Interviewer: The target is a DUF960 domain-containing protein from Bacillota, or possibly one domain of it: MFEKSKGRYLTRGVDAEIPIELQVLMWQAVDQMPEPKDYLQVFRLSKESGLQIIHHTSEQPQFEMTYIAEAEKPVTAKVYIIDDGEHCTMLLAEEY

The starting design is an 84-residue minibinder: QKSLSELLQEFVDAMKNGESEEVISEALKNVIYFTRSELKKDKKKAKEFYTQLEKFFDKHAKVFEKNPQYMINFGFLILFLARQ

Co-folded model of the target and the binder:
């Protein structure tokens, strides 16, 4: 799952709404996960006291990790990273 | 009133002890909030804190190597301090 040899894509919604540093973080978060990895990776981006919170989960197997970052303008969003067998795609949950 | 050194020790101990993600992340959050609070009082402390965190990372490199997800988190704090 999520082999670097696969093409990695993002949607227009992600491109428009998610800062590139968070995009890089979310790809790195998937890459740092131990095998095996769920095909669906869920990221909840939220704000806490001026900090960017990134809550990463998956179900099969269960995985949970929280990233805390300094950000000038934290964003609120729900983002998916999906491996469909041929390609890996980052998309907003509302785009799924 | 814990010092930065004490908060960093709690963070590394939580990782070494295999504490839950919730406990380790809370310990890291306490380090982040401490550095922010101190920088609001005196921005010149950023270089001192950067040096302390860099030395802490080097000292505990094996702990971070076994916990790469927390290495990413800690790296963001180091970068933040370097930009001050």
């Amino acid at each position: 799952m999520f082999e670097k040899s696969k093409g990695r894509y993002l949607t227009r919604g992600v491109d428009a709404e998610i800062p590139i540093e968070l995009q890089v973080l979310m790809w790195q978060a998937v890459d740092q996960m131990p095998e095996p990895k769920d095909y669906l990776q869920v990221f909840r981006l939220s704000k806490e006291s001026g900090l960017q919170i990134i809550h990463h989960t998956s179900e099969q197997p269960q995985f949970e990790m929280t990233y805390i970052a300094e950000a000038e303008k934290p964003v609120t969003a729900k983002v998916y990273i999906i491996d469909d067998g041929e390609h890996c795609t980052m998309l907003l949950a509302e785009e799924y | 009133q814990k010092s930065l050194s004490e908060l960093l020790q709690e963070f590394v101990d939580a990782m070494k002890n295999g504490e839950s993600e919730e406990v380790i992340s809370e310990a890291l959050k306490n380090v982040i909030y401490f550095t922010r609070s101190e920088l609001k009082k005196d921005k010149k402390k950023a270089k001192e804190f950067y040096t302390q965190l860099e030395k802490f990372f080097d000292k505990h490199a094996k702990v971070f190597e076994k916990n790469p997800q927390y290495m990413i988190n800690f790296g963001f704090l180091i970068l933040f301090l370097a930009r001050q």

How does it sit on the target?

Designer: The structures and outcomes I describe are all computed predictions about the interface, not measurements. Two binder helices meet the target. On helix 2, Glu21, Lys29, Ile32, Tyr33 and Arg36 face the strands carrying target Glu48, Leu51, Thr66 and Ile68, and the adjoining loops. On helix 4, Gln69, Tyr70, Ile72, Asn73, Phe76 and Phe80 follow the target from Met65 to Glu70, with Ile72 and Phe76 also reaching a target helix.

Interviewer: Each trial is compared with the best design so far, the parent sequence. What does Lys29Tyr do?

Designer: It is predicted to impair binding. Binder Lys29 forms a salt bridge with target Glu48 and lies against Ile68. The tyrosine variant cannot be placed reliably, so its contacts are unknown, but a neutral ring cannot supply that charge pairing.

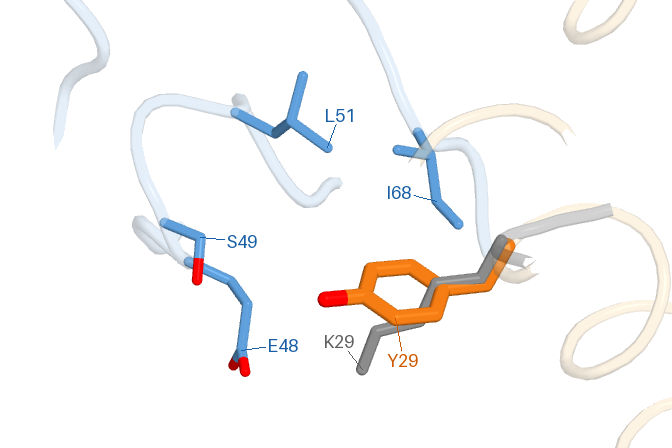
Lys29Tyr beside target Glu48, Ser49, Leu51 and Ile68, with the old side chain gray, the new one orange and target residues blue. Each close-up shows one of several predicted models, with close polar atoms joined by dashes; the description keeps to bonds found in a majority of the models.

Interviewer: And Glu21Ala in the binder?

Designer: Predicted affinity falls. Although close to the like charge of target Glu64, the glutamate touches Met65 and hydrogen-bonds to the backbone and side chain of Thr66. Alanine leaves the docking uncertain, perhaps because losing those bonds outweighs any relief from repulsion.

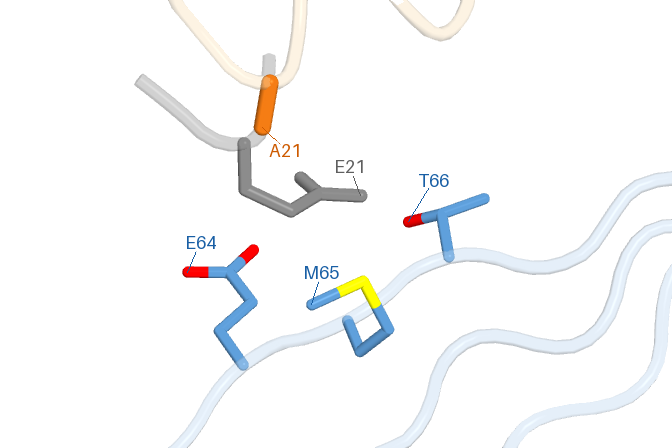
Glu21Ala beside target Glu64, Met65 and Thr66.

Interviewer: What about Gln1Asn?

Designer: Predicted binding is essentially unchanged, so the parent sequence stays. Neither amide makes a lasting contact with the target from this loop at the binder's tip.

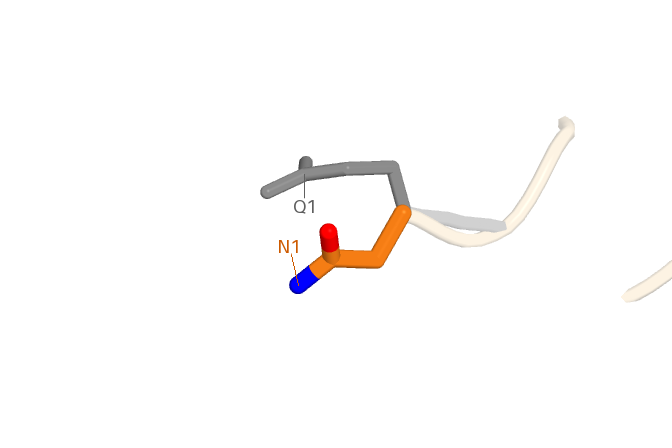
Gln1Asn, with no target residue near enough to draw.

Interviewer: How does Arg36Ile fare?

Designer: It lowers predicted affinity. Binder Arg36 hydrogen-bonds to the backbone of target Ser49, rests against Leu51 and forms a salt bridge with Glu70. Isoleucine's side chain can provide neither polar interaction, which may be why no dependable arrangement emerges.

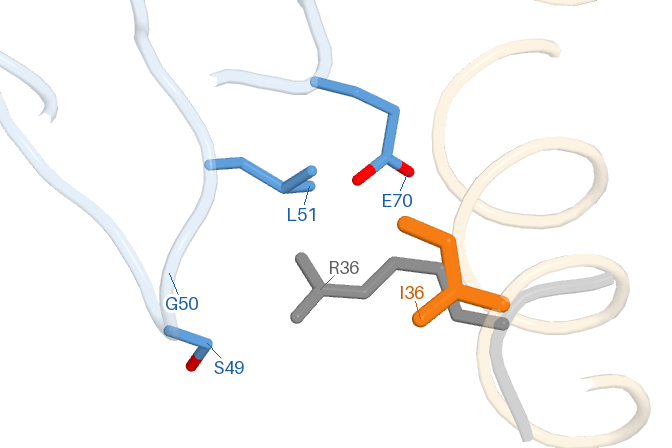
Arg36Ile laid onto the parent's pose, with target Ser49, Gly50, Leu51 and Glu70.

Interviewer: What happens with Lys29Phe?

Designer: Binding is predicted to weaken, and the binder's placement is unclear. Phenylalanine could in principle cover target Ile68 as lysine's carbon chain does, but like tyrosine it offers Glu48 no positive charge.

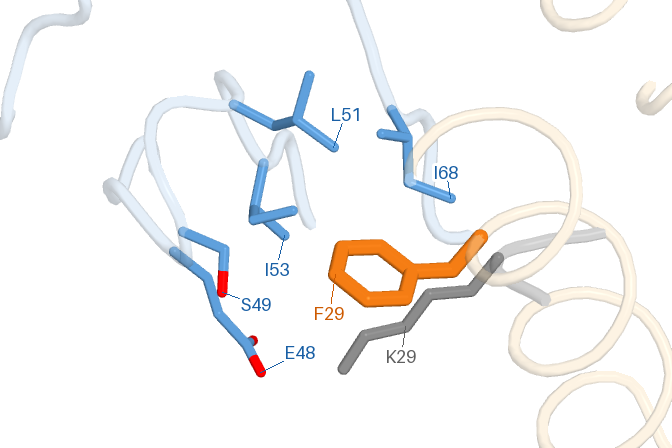
Lys29Phe among target Glu48, Ser49, Leu51, Ile53 and Ile68.

Interviewer: And Met71Lys, on helix 4?

Designer: Predicted affinity rises, and the substitution joins the parent sequence. Neither methionine nor lysine touches the target consistently here. Nearby, binder Gln69 gains contact with target Phe63, so the effect may be indirect, but the contacts don't establish a cause.

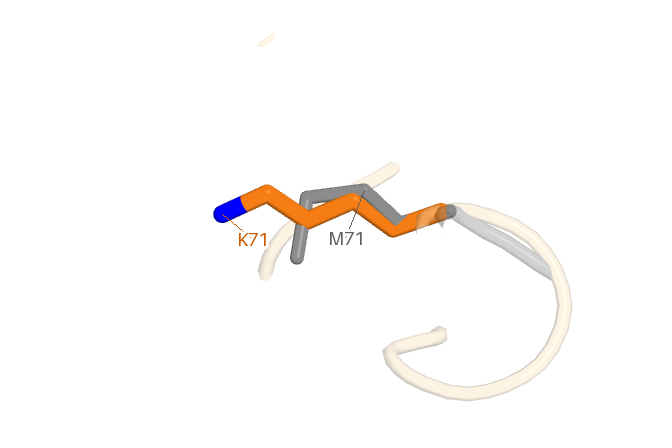
Met71Lys, with no target residue close enough to show.

Interviewer: What does Phe76Ser do in this parent sequence?

Designer: It is predicted to impair binding severely. Binder Phe76, on helix 4, leans on Leu25 in the target helix, whereas the serine variant finds no convincing position. As the binder sits here, it seems to depend on that hydrophobic contact.

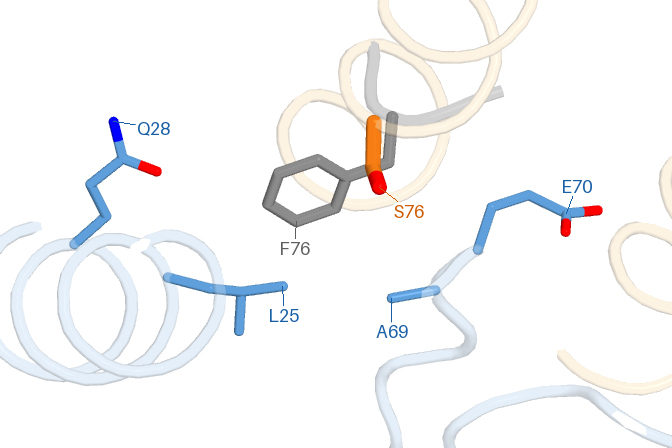
Phe76Ser near target Leu25, Gln28, Ala69 and Glu70.

Interviewer: How about Gln69Glu?

Designer: Predicted affinity falls sharply. Binder Gln69 nestles among target Gln32, Phe63, Met65 and Tyr67, and with glutamate the complex is poorly defined. The two side chains have nearly the same shape, so the likely problem is a negative charge in a largely nonpolar patch.

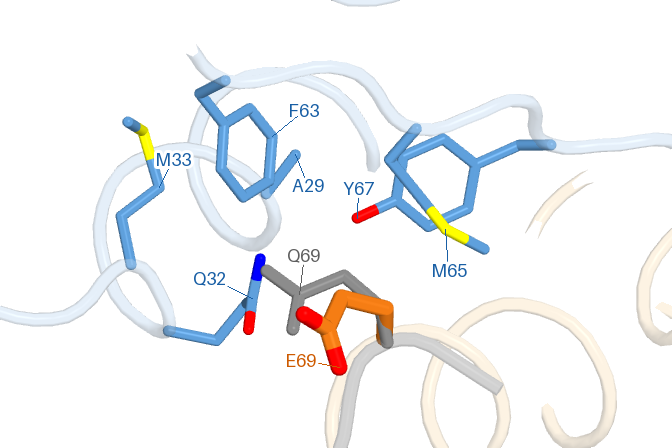
Gln69Glu among target Gln32, Phe63, Met65 and Tyr67.

Interviewer: Back on helix 2, what comes of Lys29Val?

Designer: It is predicted to impair binding. Valine keeps the contact with target Ile68 but loses the salt bridge to Glu48, and binder Glu21 loses its hydrogen bonds to target Thr66. Gains elsewhere, including a bond from binder Arg36 to the backbone of target Gly50, apparently don't compensate.

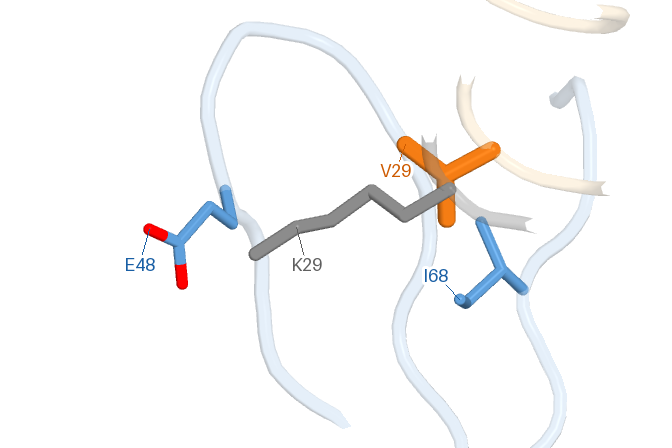
Lys29Val beside target Glu48 and Ile68.

Interviewer: And Lys29Ala?

Designer: Predicted affinity drops steeply, with no trustworthy placement. Alanine has no charge for target Glu48 and little reach toward Ile68. Since valine and the aromatic residues cost less, both bulk and charge probably matter in this parent sequence.

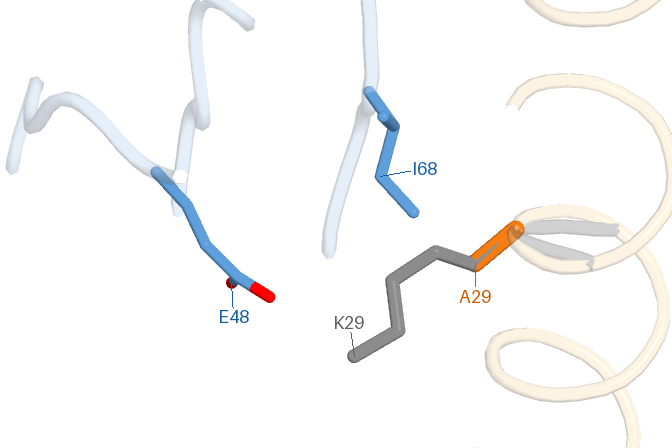
Lys29Ala laid onto the parent's pose, with target Glu48 and Ile68.

Interviewer: What does the binder substitution Glu21Phe do?

Designer: It reduces predicted affinity. The ring rests on target Thr66 and removes the repulsion with Glu64, but gives up glutamate's hydrogen bonds. Other helix 2 contacts rearrange, with binder Ile32 trading target Ile68 for Glu70. As with alanine, the lost bonds to Thr66 are a plausible cost.

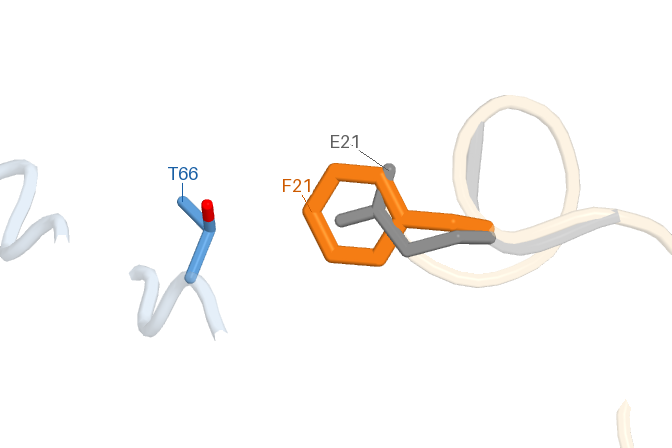
Glu21Phe beside target Thr66, with the old binder laid onto the new pose.

Interviewer: What about Pro68Asn?

Designer: A large loss of affinity is predicted. Binder Pro68 only grazes target Gln32, and the asparagine variant has no clear docking, so contacts explain little. Proline's rigidity may help shape this part of helix 4.

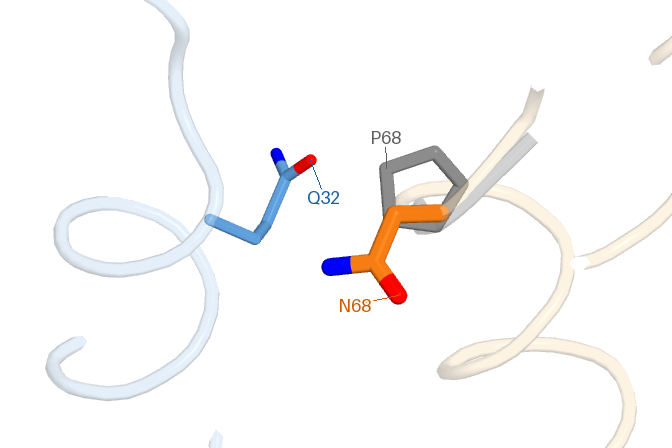
Pro68Asn near target Gln32.

Interviewer: How does Arg36Thr turn out?

Designer: It is predicted to impair binding greatly, and the binder's position becomes uncertain. Threonine is polar, but short and uncharged. Together with the isoleucine trial, this suggests that spanning the target's Ser49 backbone and Glu70 takes arginine's length and charge.

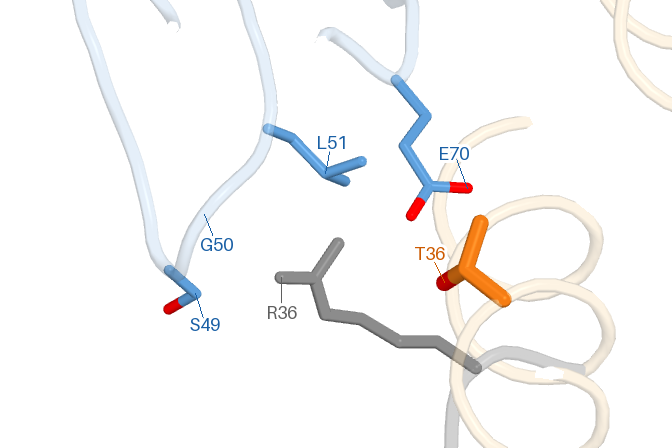
Arg36Thr with target Ser49, Gly50, Leu51 and Glu70.

Interviewer: And Gln69Arg?

Designer: Predicted affinity falls. Arginine keeps target Met65 and Tyr67 and adds a hydrogen bond to the Thr66 backbone, but leaves Gln32 and Phe63. The binder shifts, and its Glu21 loses its own bond to that backbone. Both charged replacements fare worse than glutamine, suggesting that a neutral side chain suits this spot.

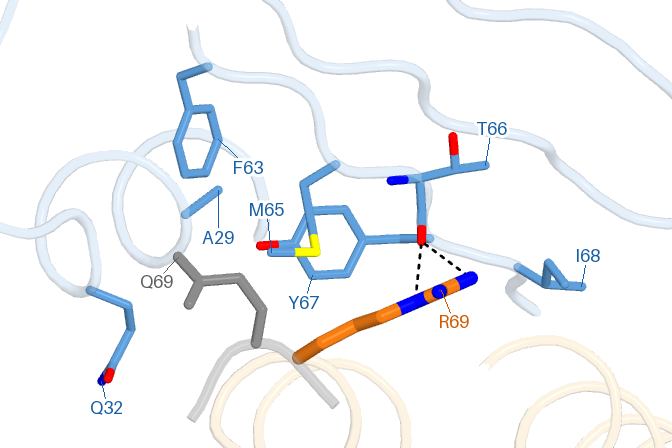
Gln69Arg among target Gln32, Phe63, Met65, Thr66 and Tyr67.

Interviewer: What does Asn73Ser do?

Designer: It is predicted to improve binding greatly, and is carried forward with Met71Lys. On helix 4, asparagine touches target Tyr67 and hydrogen-bonds to the Ile68 backbone. Serine keeps that bond with a shorter side chain, and the binder moves. Binder Lys29 gains target Leu51, binder Ile32 gains target Glu70, and binder Arg36 bonds to the target's Gly50 backbone. Meanwhile binder Glu21 leaves target Glu64, Met65 and the Thr66 backbone. The shorter link may let both helices settle more favorably.

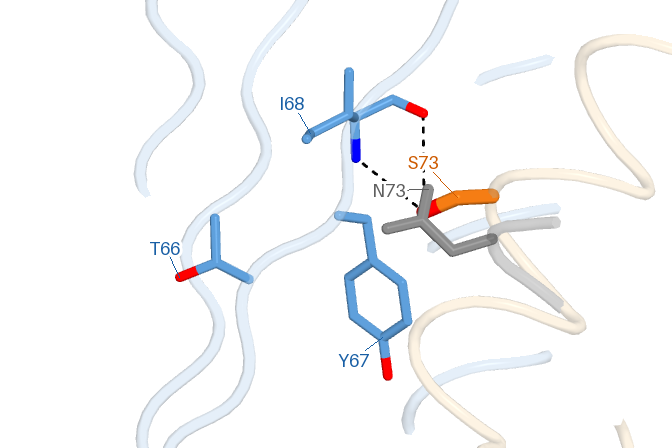
Asn73Ser beside target Thr66, Tyr67 and Ile68.

Interviewer: What does Phe76Ser do in this parent sequence?

Designer: Predicted affinity now rises, and the substitution is kept. The ring contacts target Glu21, Leu22, Leu25, Ala69 and Glu70, whereas serine only brushes that area. Binder Leu79 now reaches target Glu21 and Val24, and binder Arg83 reaches target Ile20. Binder Lys29 loses its salt bridge, and binder Gln84 its hydrogen bond to target Glu72.

This same substitution was strongly unfavorable before Asn73Ser, so its effect depends on position 73. My inference is that, once the binder has shifted, removing the ring lets the end of helix 4 approach the target helix.

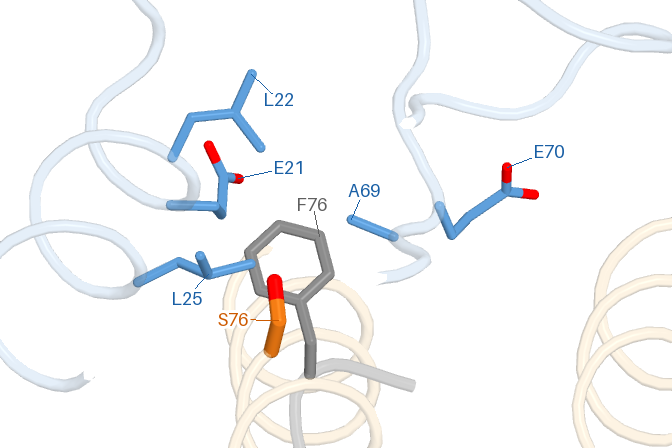
Phe76Ser with target Glu21, Leu22, Leu25, Ala69 and Glu70.

Interviewer: How about Tyr33Phe?

Designer: Predicted affinity holds about level, and the parent sequence keeps tyrosine. Either ring reaches from helix 2 to target Leu51, so the hydroxyl seems to add little.

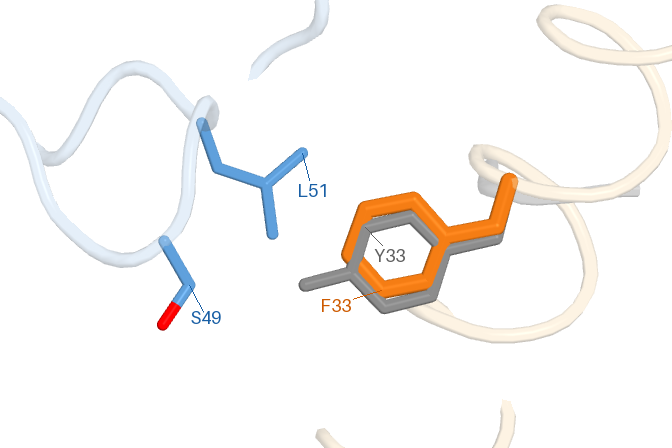
Tyr33Phe beside target Ser49 and Leu51.

Interviewer: What happens with Gln69Val?

Designer: It is predicted to impair binding. Binder Gln69 now lies against target Met65 and Thr66 and hydrogen-bonds to the Thr66 backbone. Valine's side chain cannot make that bond and touches target Gln32 and Met33 instead. Binder Lys29, Ile32 and Arg36 lose the contacts gained with Asn73Ser, so glutamine may help hold the shifted arrangement.

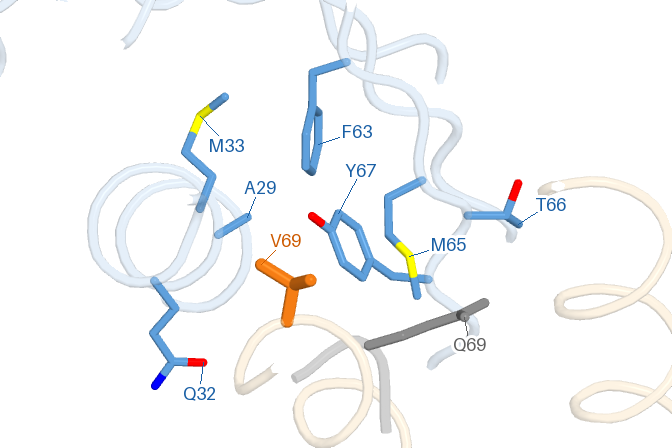
Gln69Val among target Gln32, Met33, Met65 and Thr66.

Interviewer: And Ser73Tyr?

Designer: Predicted affinity falls a long way. Serine hydrogen-bonds to the backbone of target Ile68, while the tyrosine variant cannot be docked with any certainty. A large ring probably doesn't fit so near the strand, consistent with serine also outperforming asparagine.

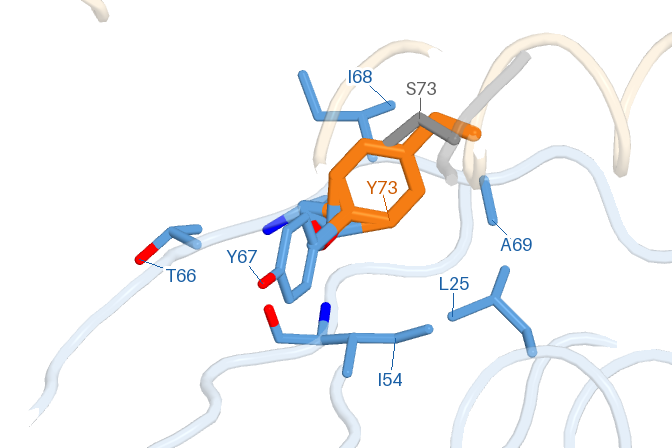
Ser73Tyr near target Leu25, Thr66, Tyr67, Ile68 and Ala69.

Interviewer: Which design comes out best overall?

Designer: Met71Lys/Asn73Ser/Phe76Ser, which has a confidently modelled interface and is predicted to bind far better than the starting design. Its sequence is: QKSLSELLQEFVDAMKNGESEEVISEALKNVIYFTRSELKKDKKKAKEFYTQLEKFFDKHAKVFEKNPQYKISFGSLILFLARQ

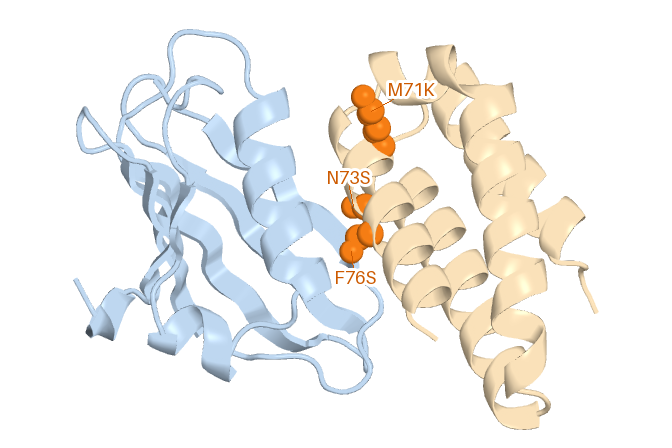
The whole final complex, with the target pale blue, the binder pale orange and the Met71Lys/Asn73Ser/Phe76Ser side chains as orange spheres.

Interviewer: What does this target want from a binder?

Designer: The predictions favor neutral polar side chains on helix 4 that hydrogen-bond to the backbone of the target strand: glutamine at 69 for target Thr66, and a small serine at 73 for target Ile68. With that serine present, they also favor serine at 76, but with asparagine at 73 they prefer phenylalanine. Lysine at 71 and proline at 68 are favored for reasons the contacts leave open.

On helix 2, they favor arginine at 36, linking the target's Gly50 backbone to Glu70, and lysine at 29, lying across target Leu51 and Ile68, although its salt bridge is absent from the best design. Either tyrosine or phenylalanine serves at 33.

Other contacts appear in the model but are untested by substitution. Binder Ile72 and Leu79 cover the target helix, binder Ile32, Leu77 and Phe80 gather around target Glu70, and binder Arg83 forms a salt bridge with target Glu21.

The predictions argue against charge or valine at binder position 69, bulk at 73, and short or nonpolar replacements at 36. They also disfavor aromatic or small residues at 29 and nonpolar ones at 21, though those trials precede Asn73Ser, and a position's preference can change when the binder shifts.